# Fitting an antibody Fv to a bacterial YdhG-like protein

A loop lysine stood out on this target, a bacterial YdhG-like domain-containing protein: both chains of the starting Fv converged on it. The structures and outcomes here all came from comparing computed models, and none was measured.

Target: MPSTVEEYLESLPEDRRGIVSELRRVILDNLPEGYEEGFQYGMIGYYIPLQRYPATYNKQALSYVALASQKNHLSLYLMGVYANPGGEVEFRDRWAATGKKLDMGKSCVRFRKLEDLPLDLIAETVAGVSVDDYIARYESSRSR

Starting Fv: VH: EVTLKESGPALVKPTQTLTLTCTFSGFSESIDMISAGWIRQPPGKALEWLANILAFNLPIYNPSLKNRLTISKDTSKNQVVLTMTNMDPVDTATYYCARITDDGLDVWGQGTMVTVSS VL: DIQMTQSPSSLSASVGDRVTITCLASEDIDDELAWYQQKPGKAPKLLIYAADNLESGVPSRFSGSGSGTDYTLTISSLQPEDFATYYCQQDLTSRLTFGGGTKVEIK

This is the structural model for those sequences.
């Protein structure tokens, strides 16, 4: 079982490795300062390290984006979509405006090829929530 | 077969904090990747959604109750936990947990009745 | 938030009758609607998802239809075991909202 992003990429079939590697590049190019990349839950994860923000209720790093190749599709988790009220509806509306079909479960976008994704919208979504804003949103959801 | 079971106190006094636990059994994946929700039903009344916790522990709350609710996962115990502060007699209800999938709420616990009275 | 208005609130029908229950969303929910059956003293059970897809094990007498804001659950020939309360629920957003329920009583 891979334990690093590089081991994970090496474990993938060539076609899936190409797709994951290109989407990884889009994520890294747009990821706000302070998020880190690692391998978690069988996925490439992008998170606020515990060194930076240890006060999570479950003692796990606060996840922001995750990417995985599954048996029949790829999964992209974009937690920033849920950071602000109405963000999920806005994301669905903007995706529809591109003319591309959205296959979205309760927490992830599913796709098979890069051309299934509006990469500009993905890039904007990844860039959309700073570490400080994401922490503030998380703390607001926990406040009494 | 996936099963869910709610547990918590049957009786709570007004102003106290309610803690409810939903225990997942019969599944092989990490609970961190499972999405779950809490729904309540006052006697003789409709279902009311309270909160969800999605994959990667992303909480979503009913905005009318947001300041009173906290939802979390205890991965070591395969549990989803709901706390609700400042309980009032109007909060008397059966509380359900359910698994959330793309197909809706496909597995429900049997429910636990919580009565709020002095 | 998306509000769900369900009608009627109750109805009485005979075995063999066709029963129709409606659900109106306050805005377009793009067929992201689920229907649940709840028998007295029991948890709800998922019947239909995405407006018109039957959950595994649900009898074919149940069907869902509609689009946009207007959705319908139909029981083509009511059976004694269909005595229950039925709820719609919008599934478009992560903030789940339920209709008020329809109690179906068998004469």
């Amino acid at each position: 079982m891979p334990s690093t992003v590089e081991e994970y990429l090496e474990s993938l079939p060539e076609d899936r490795r190409g797709i994951v590697s290109e989407l990884r590049r889009v994520i890294l190019d747009n990821l706000p300062e302070g998020y880190e990349e690692g391998f978690q839950y069988g996925m490439i994860g992008y998170y606020i390290p515990l060194q930076r923000y240890p006060a999570t209720y479950n003692k796990q790093a606060l996840s922001y984006v995750a990417l995985a190749s599954q048996k029949n599709h790829l999964s992209l988790y974009l937690m920033g979509v849920y950071a602000n009220p109405g963000g999920e509806v806005e994301f669905r509306d903007r995706w529809a405006a591109t003319g591309k079909k959205l296959d979205m479960g309760k927490s992830c976008v599913r796709f098979r090829k890069l051309e299934d994704l509006p990469l500009d919208l993905i890039a904007e979504t990844v860039a959309g929530v700073s570490v400080d804003d994401y922490i503030a949103r998380y703390e607001s959801s926990r406040s009494r | 077969e996936v099963t869910l079971k709610e547990s918590g106190p049957a009786l709570v006094k007004p102003t106290q904090t309610l803690t409810l636990t939903c225990t997942f059994s019969g599944f092989s994946e990490s609970i961190d990747m499972i999405s779950a929700g809490w729904i309540r039903q006052p006697p003789g009344k409709a279902l009311e959604w309270l909160a969800n916790i999605l994959a990667f522990n992303l909480p979503i709350y009913n905005p009318s109750l947001k300041n009173r609710l906290t939802i979390s996962k205890d991965t070591s115990k395969n549990q989803v936990v709901l706390t609700m502060t400042n309980m009032d007699p109007v909060d008397t209800a059966t509380y359900y947990c359910a698994r959330i999938t793309d197909d809706g709420l496909d597995v429900w616990g049997q429910g636990t009745m919580v009565t709020v009275s002095s | 938030d998306i509000q769900m208005t369900q009608s009627p609130s109750s109805l009485s029908a005979s075995v063999g009758d066709r029963v129709t229950i409606t659900c109106l969303a306050s805005e377009d929910i793009d067929d992201e609607l689920a229907w649940y059956q709840q028998k007295p003293g029991k948890a709800p059970k998922l019947l239909i998802y995405a407006a018109d897809n039957l959950e595994s094990g649900v009898p074919s007498r149940f069907s869902g239809s509609g689009s946009g804001t207007d959705y319908t659950l139909t029981i083509s020939s009511l059976q004694p075991e269909d005595f229950a309360t039925y709820y719609c629920q919008q599934d478009l957003t992560s903030r789940l909202t339920f209709g008020g329920g329809t109690k179906v009583e068998i004469k």

Numbering is sequential along each chain. Binder residues carry VH or VL; the rest, including that lysine, K106, are the target's.

## 1. VH F56L

Introducing VH F56L was predicted to raise binding. In CDR-H2, the phenylalanine had lain against Y41, M43, S63, A66, Y77 and M79. Leucine gave up the two small residues but kept the tyrosines and methionines. VH I53 reached Y57 and VH L54 reached M79, although VH D32 lost its hydrogen bond to Y41. Leucine may have fitted this largely hydrophobic patch more comfortably. This mutant became the baseline.

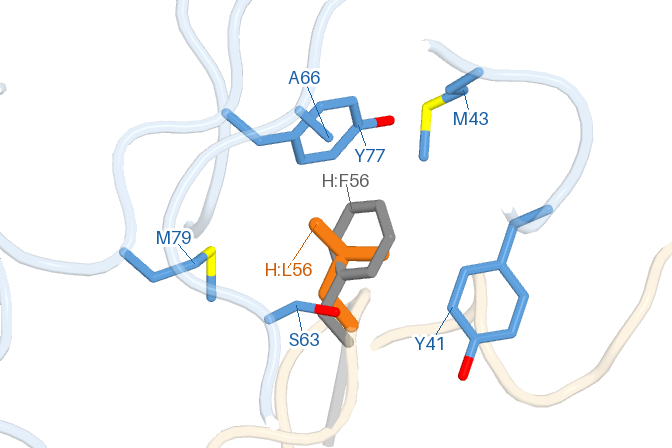
VH F56L beside Y41, M43, Y77 and M79, with the old side chain gray, the new one orange and target residues blue. Here and below, any dashes link polar atoms that lie close in one sampled model; the description keeps to bonds found in a majority of the models.

## 2. VH S35H and VH L56F

For this pair, binding was expected to be far weaker than the baseline's. In CDR-H1, serine had grazed S107, whereas histidine leaned on K106. The restored phenylalanine recovered S63 and A66, while VH L54 left M79. Undoing the first substitution probably explained part of the loss.

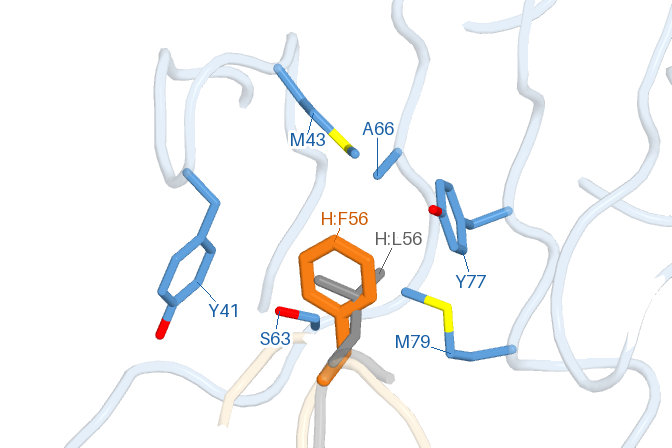
VH L56F among Y41, M43, S63, A66, Y77 and M79.

## 3. VH L56V and VL T93K

With both in place, predicted binding was far weaker than the baseline's. Valine shortened the side chain facing the hydrophobic patch, and lysine replaced a CDR-L3 threonine that had rested on E88. The complex could not be modelled reliably, so no new contacts could explain the drop.

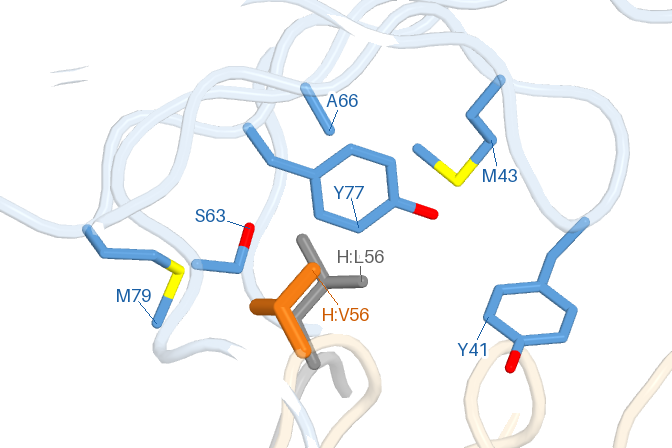
The VH L56V site, with Y41, M43, Y77 and M79.

## 4. VH L56P

Introducing VH L56P lowered predicted binding sharply. Proline touched the same four residues as leucine, but VH I53 and VH N57 stopped packing against Y57, and VH L54 lost M79. New contacts with Q60, S141 and R144 did not compensate. Proline's constrained backbone plausibly disturbed the surrounding loop.

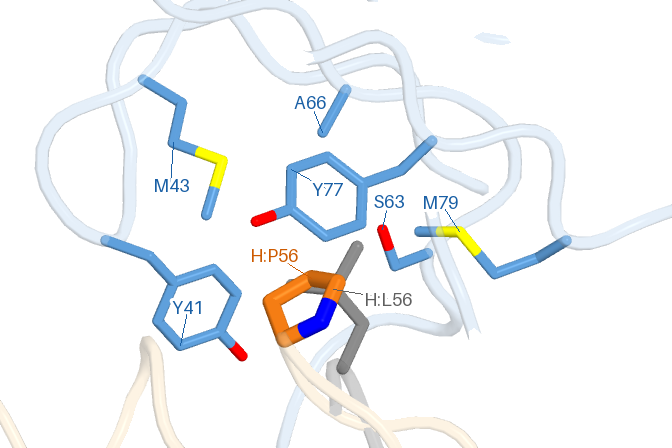
VH L56P with Y41, M43, Y77 and M79.

## 5. VH N57D

For VH N57D, binding was expected to fall far below the baseline's. Asparagine had packed against Y57; aspartate kept that contact and added hydrogen bonds to Y57 and N58. Neighbouring CDR-H2 residues, however, lost their hold on Y57, M79 and Y138. Desolvating a charge may have cost more than the bonds repaid in this background.

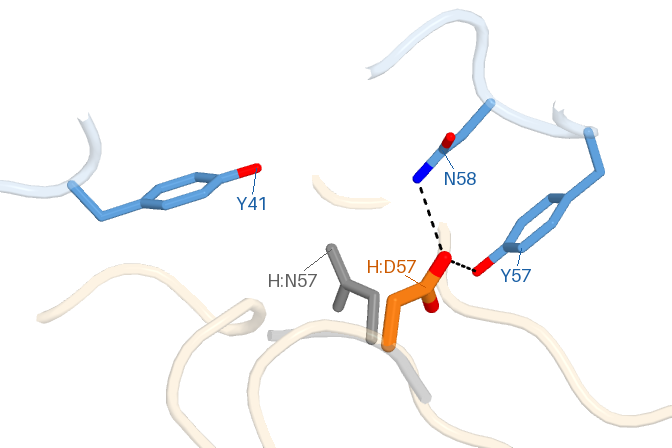
VH N57D near Y57 and N58.

## 6. VH D32F, VH L56F and VL L92Y

With these three aromatics in place, modelled binding was much weaker than the baseline's. VH F32 kept the aspartate's contact with Y41 and added Q60. VL Y92 traded packing against R92 for a backbone hydrogen bond. VH F56 gained S63 and A66 but lost Y41 and M43, and VH L54 left M79 and Y82. A poorer CDR-H2 fit was one possible cause.

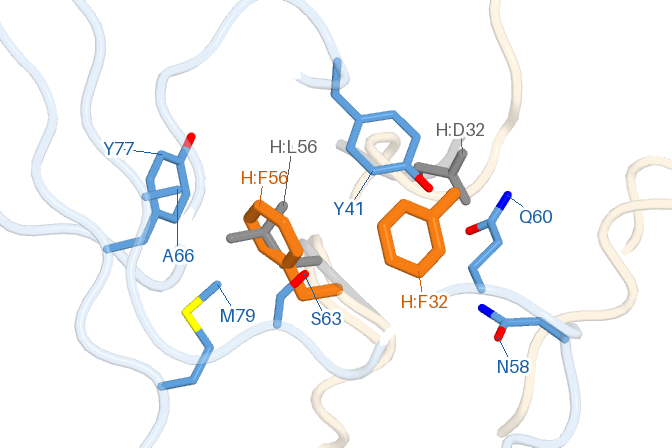
VH L56F and VH D32F with Y41, Q60, Y77 and M79.

## 7. VH L56H and VH N57D

Introducing this pair was predicted to lower binding greatly. The Fv shifted on the target, and histidine met A66, Y77 and M79 while abandoning Y41 and M43. Aspartate again bonded to Y57 and N58. A polar ring might suit the patch poorly, but the aspartate alone had already been costly.

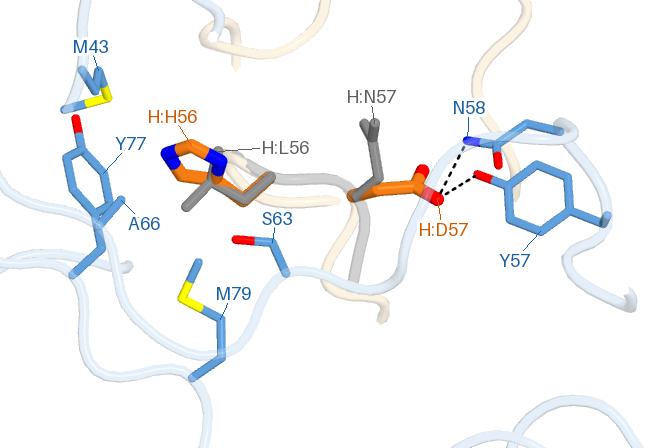
VH L56H and VH N57D with Y57, N58, Y77 and M79.

## 8. VH L56F and VH N57D

For this mutant, expected binding was weaker than the baseline's. Phenylalanine regained its original partners, while aspartate left Y57 for a salt bridge and a backbone hydrogen bond with R142. VH I53 and VH L54 both lost packing. The new charge pair may explain why the penalty was milder than for aspartate alone.

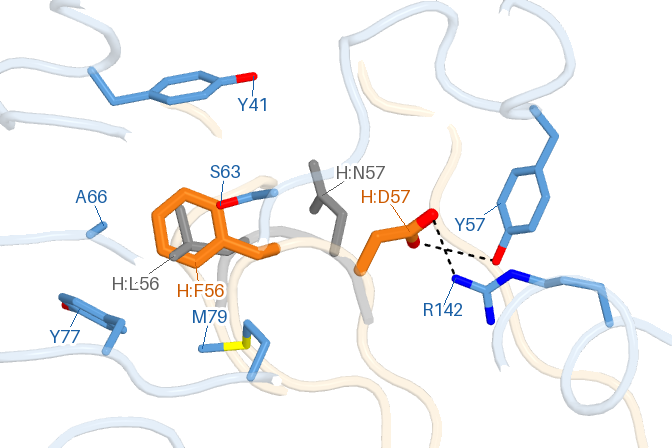
VH L56F and VH N57D with Y57, Y77, M79 and R142.

## 9. VH L56P, VL D31G and VL L96Y

With all three in place, computed binding was far below the baseline's. VL D31 had made no persistent target contact, and VL L96 had only brushed K106. No dependable arrangement of the complex emerged. Proline at the hydrophobic patch could have sufficed, given mutant 4, leaving the VL effects unknown.

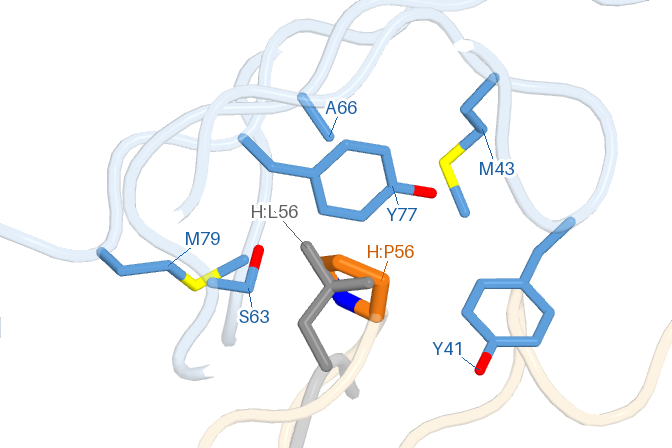
The VH L56P site, with Y41, M43, Y77 and M79.

## 10. VH N57D, VL E32R and VL L92Y

Introducing these three raised predicted binding. VH D57 stayed against Y57 and hydrogen-bonded to it. In CDR-L1, glutamate had skimmed R92, whereas arginine skimmed M104. VL Y92 kept leucine's packing against R92 and added a backbone hydrogen bond. Framework residue VH I71 gained a backbone bond to R142, though VH I53 and VH L54 lost contacts.

Because aspartate alone had hurt the same baseline, one or both VL substitutions presumably tipped the balance. All three joined VH L56 in the new baseline.

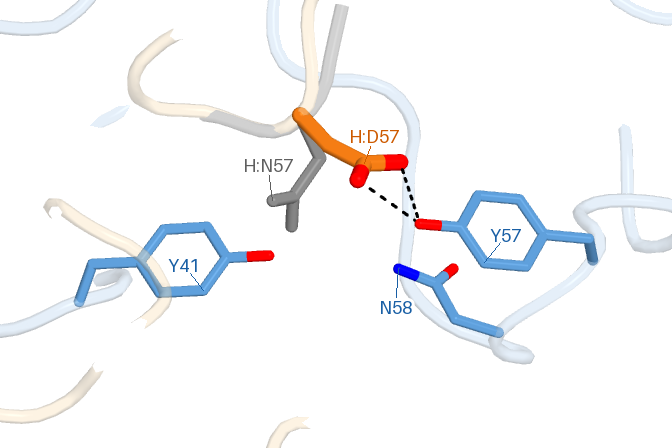
VH N57D with Y41, Y57 and N58.

## 11. VH L56F and VL Y92L

For this double reversion, binding was expected to be much weaker than the new baseline's. Phenylalanine added only A66, VL L92 retained both interactions with R92, and VH I71 lost its bond to R142. Such small changes hardly accounted for so large a drop.

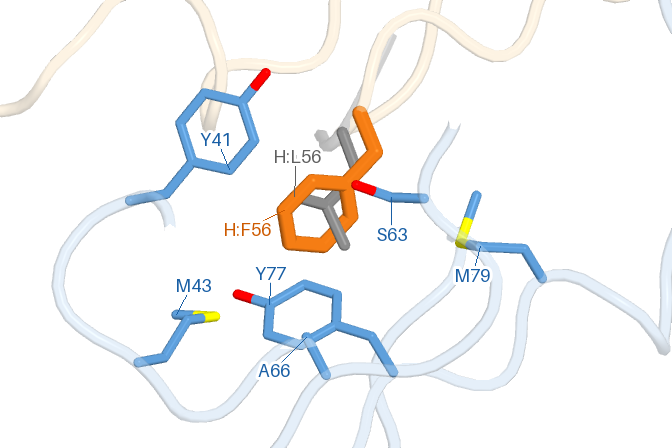
VH L56F beside M43, A66, Y77 and M79.

## 12. VH S35H

With VH S35H in place, predicted binding was weaker than the baseline's. Serine had scarcely reached K106; histidine packed against it, and VL D91 gained a salt bridge to the same lysine. These apparent gains left the loss unexplained.

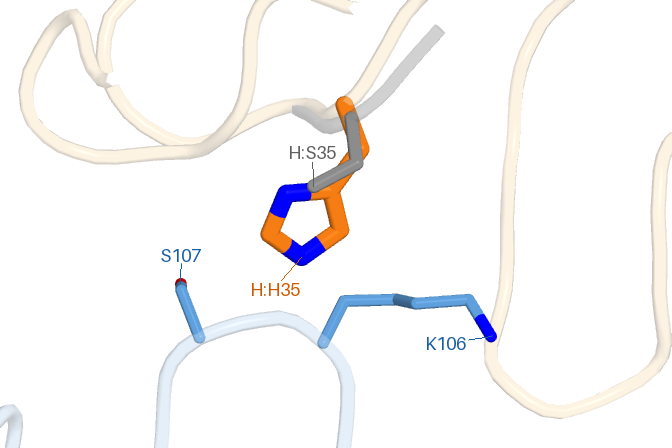
VH S35H next to K106 and S107.

## 13. VH L58Y

Introducing VH L58Y was predicted to lower binding steeply. Tyrosine kept this CDR-H2 leucine's contacts with M79 and Y82 and extended to A83 and Y134. Its neighbours also gained contacts, but VH I71 lost its bond to R142. The larger ring may have altered how the Fv sat, although the contacts offered no clear cause.

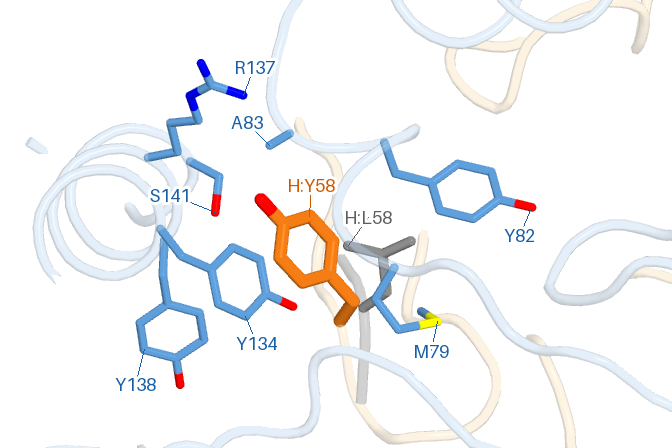
VH L58Y with M79, Y82, A83 and Y134.

## 14. VH D32F and VH D102F

For this pair, binding was expected to be stronger than the baseline's. In CDR-H3, VH D102 had formed a salt bridge with R110; phenylalanine instead lay across M104, G105, C108 and R110. In CDR-H1, VH F32 kept Y41 and added Q60. VH S30 picked up Y41 as VH L56 released it, and VH D57 bonded to N58. Burying nonpolar surface probably outweighed the lost salt bridge, but neither substitution was tested alone. Both were kept.

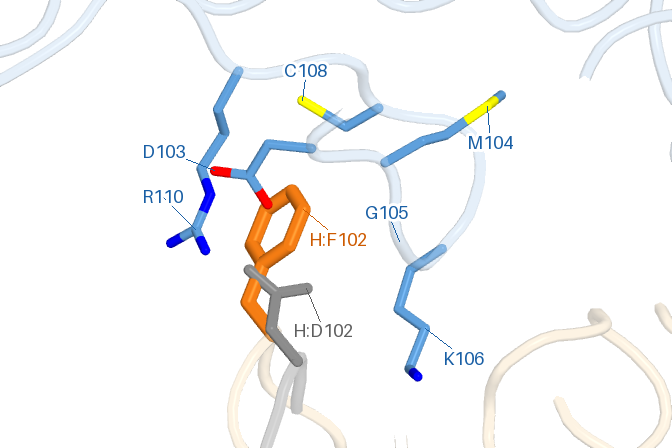
VH D102F with M104, G105, C108 and R110.

## The resulting design

Mutant 14 was the best overall, with predicted binding far stronger than the starting Fv's. It carried VH D32F, VH F56L, VH N57D, VH D102F, VL E32R and VL L92Y.

Final Fv: VH: EVTLKESGPALVKPTQTLTLTCTFSGFSESIFMISAGWIRQPPGKALEWLANILALDLPIYNPSLKNRLTISKDTSKNQVVLTMTNMDPVDTATYYCARITFDGLDVWGQGTMVTVSS VL: DIQMTQSPSSLSASVGDRVTITCLASEDIDDRLAWYQQKPGKAPKLLIYAADNLESGVPSRFSGSGSGTDYTLTISSLQPEDFATYYCQQDYTSRLTFGGGTKVEIK

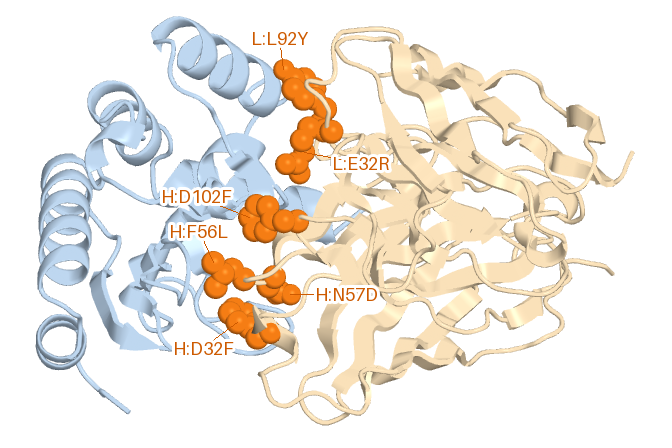
The final complex, with the target pale blue, the binder pale orange and side chains that differ from the start as orange spheres.

## What this target wants

The predictions favored a hydrophobic CDR-H2, with VH L56 against M43, Y77 and M79, and VH L58 against M79 and Y82. They also favored two aromatics, tested together: VH F32 beside Y41 and Q60, and VH F102 between M104 and R110.

Polar contacts completed the modelled interface: VL D91 paired with K106, VL S94 bonded to E88, and VL Y92 and VH I71 made backbone bonds with R92 and R142, respectively. VH D57, bonded to Y57 and N58, was favored only alongside VL R32 and VL Y92. That arginine ended up near the like charge of K106, so its own value remained uncertain.

The models argued against histidine at VH 35, tyrosine at VH 58, and phenylalanine or proline at VH 56, where valine and histidine also fared badly, though tested only in combinations. At these positions, they preferred serine at VH 35 and the two leucines, even when a bigger side chain touched more of the target.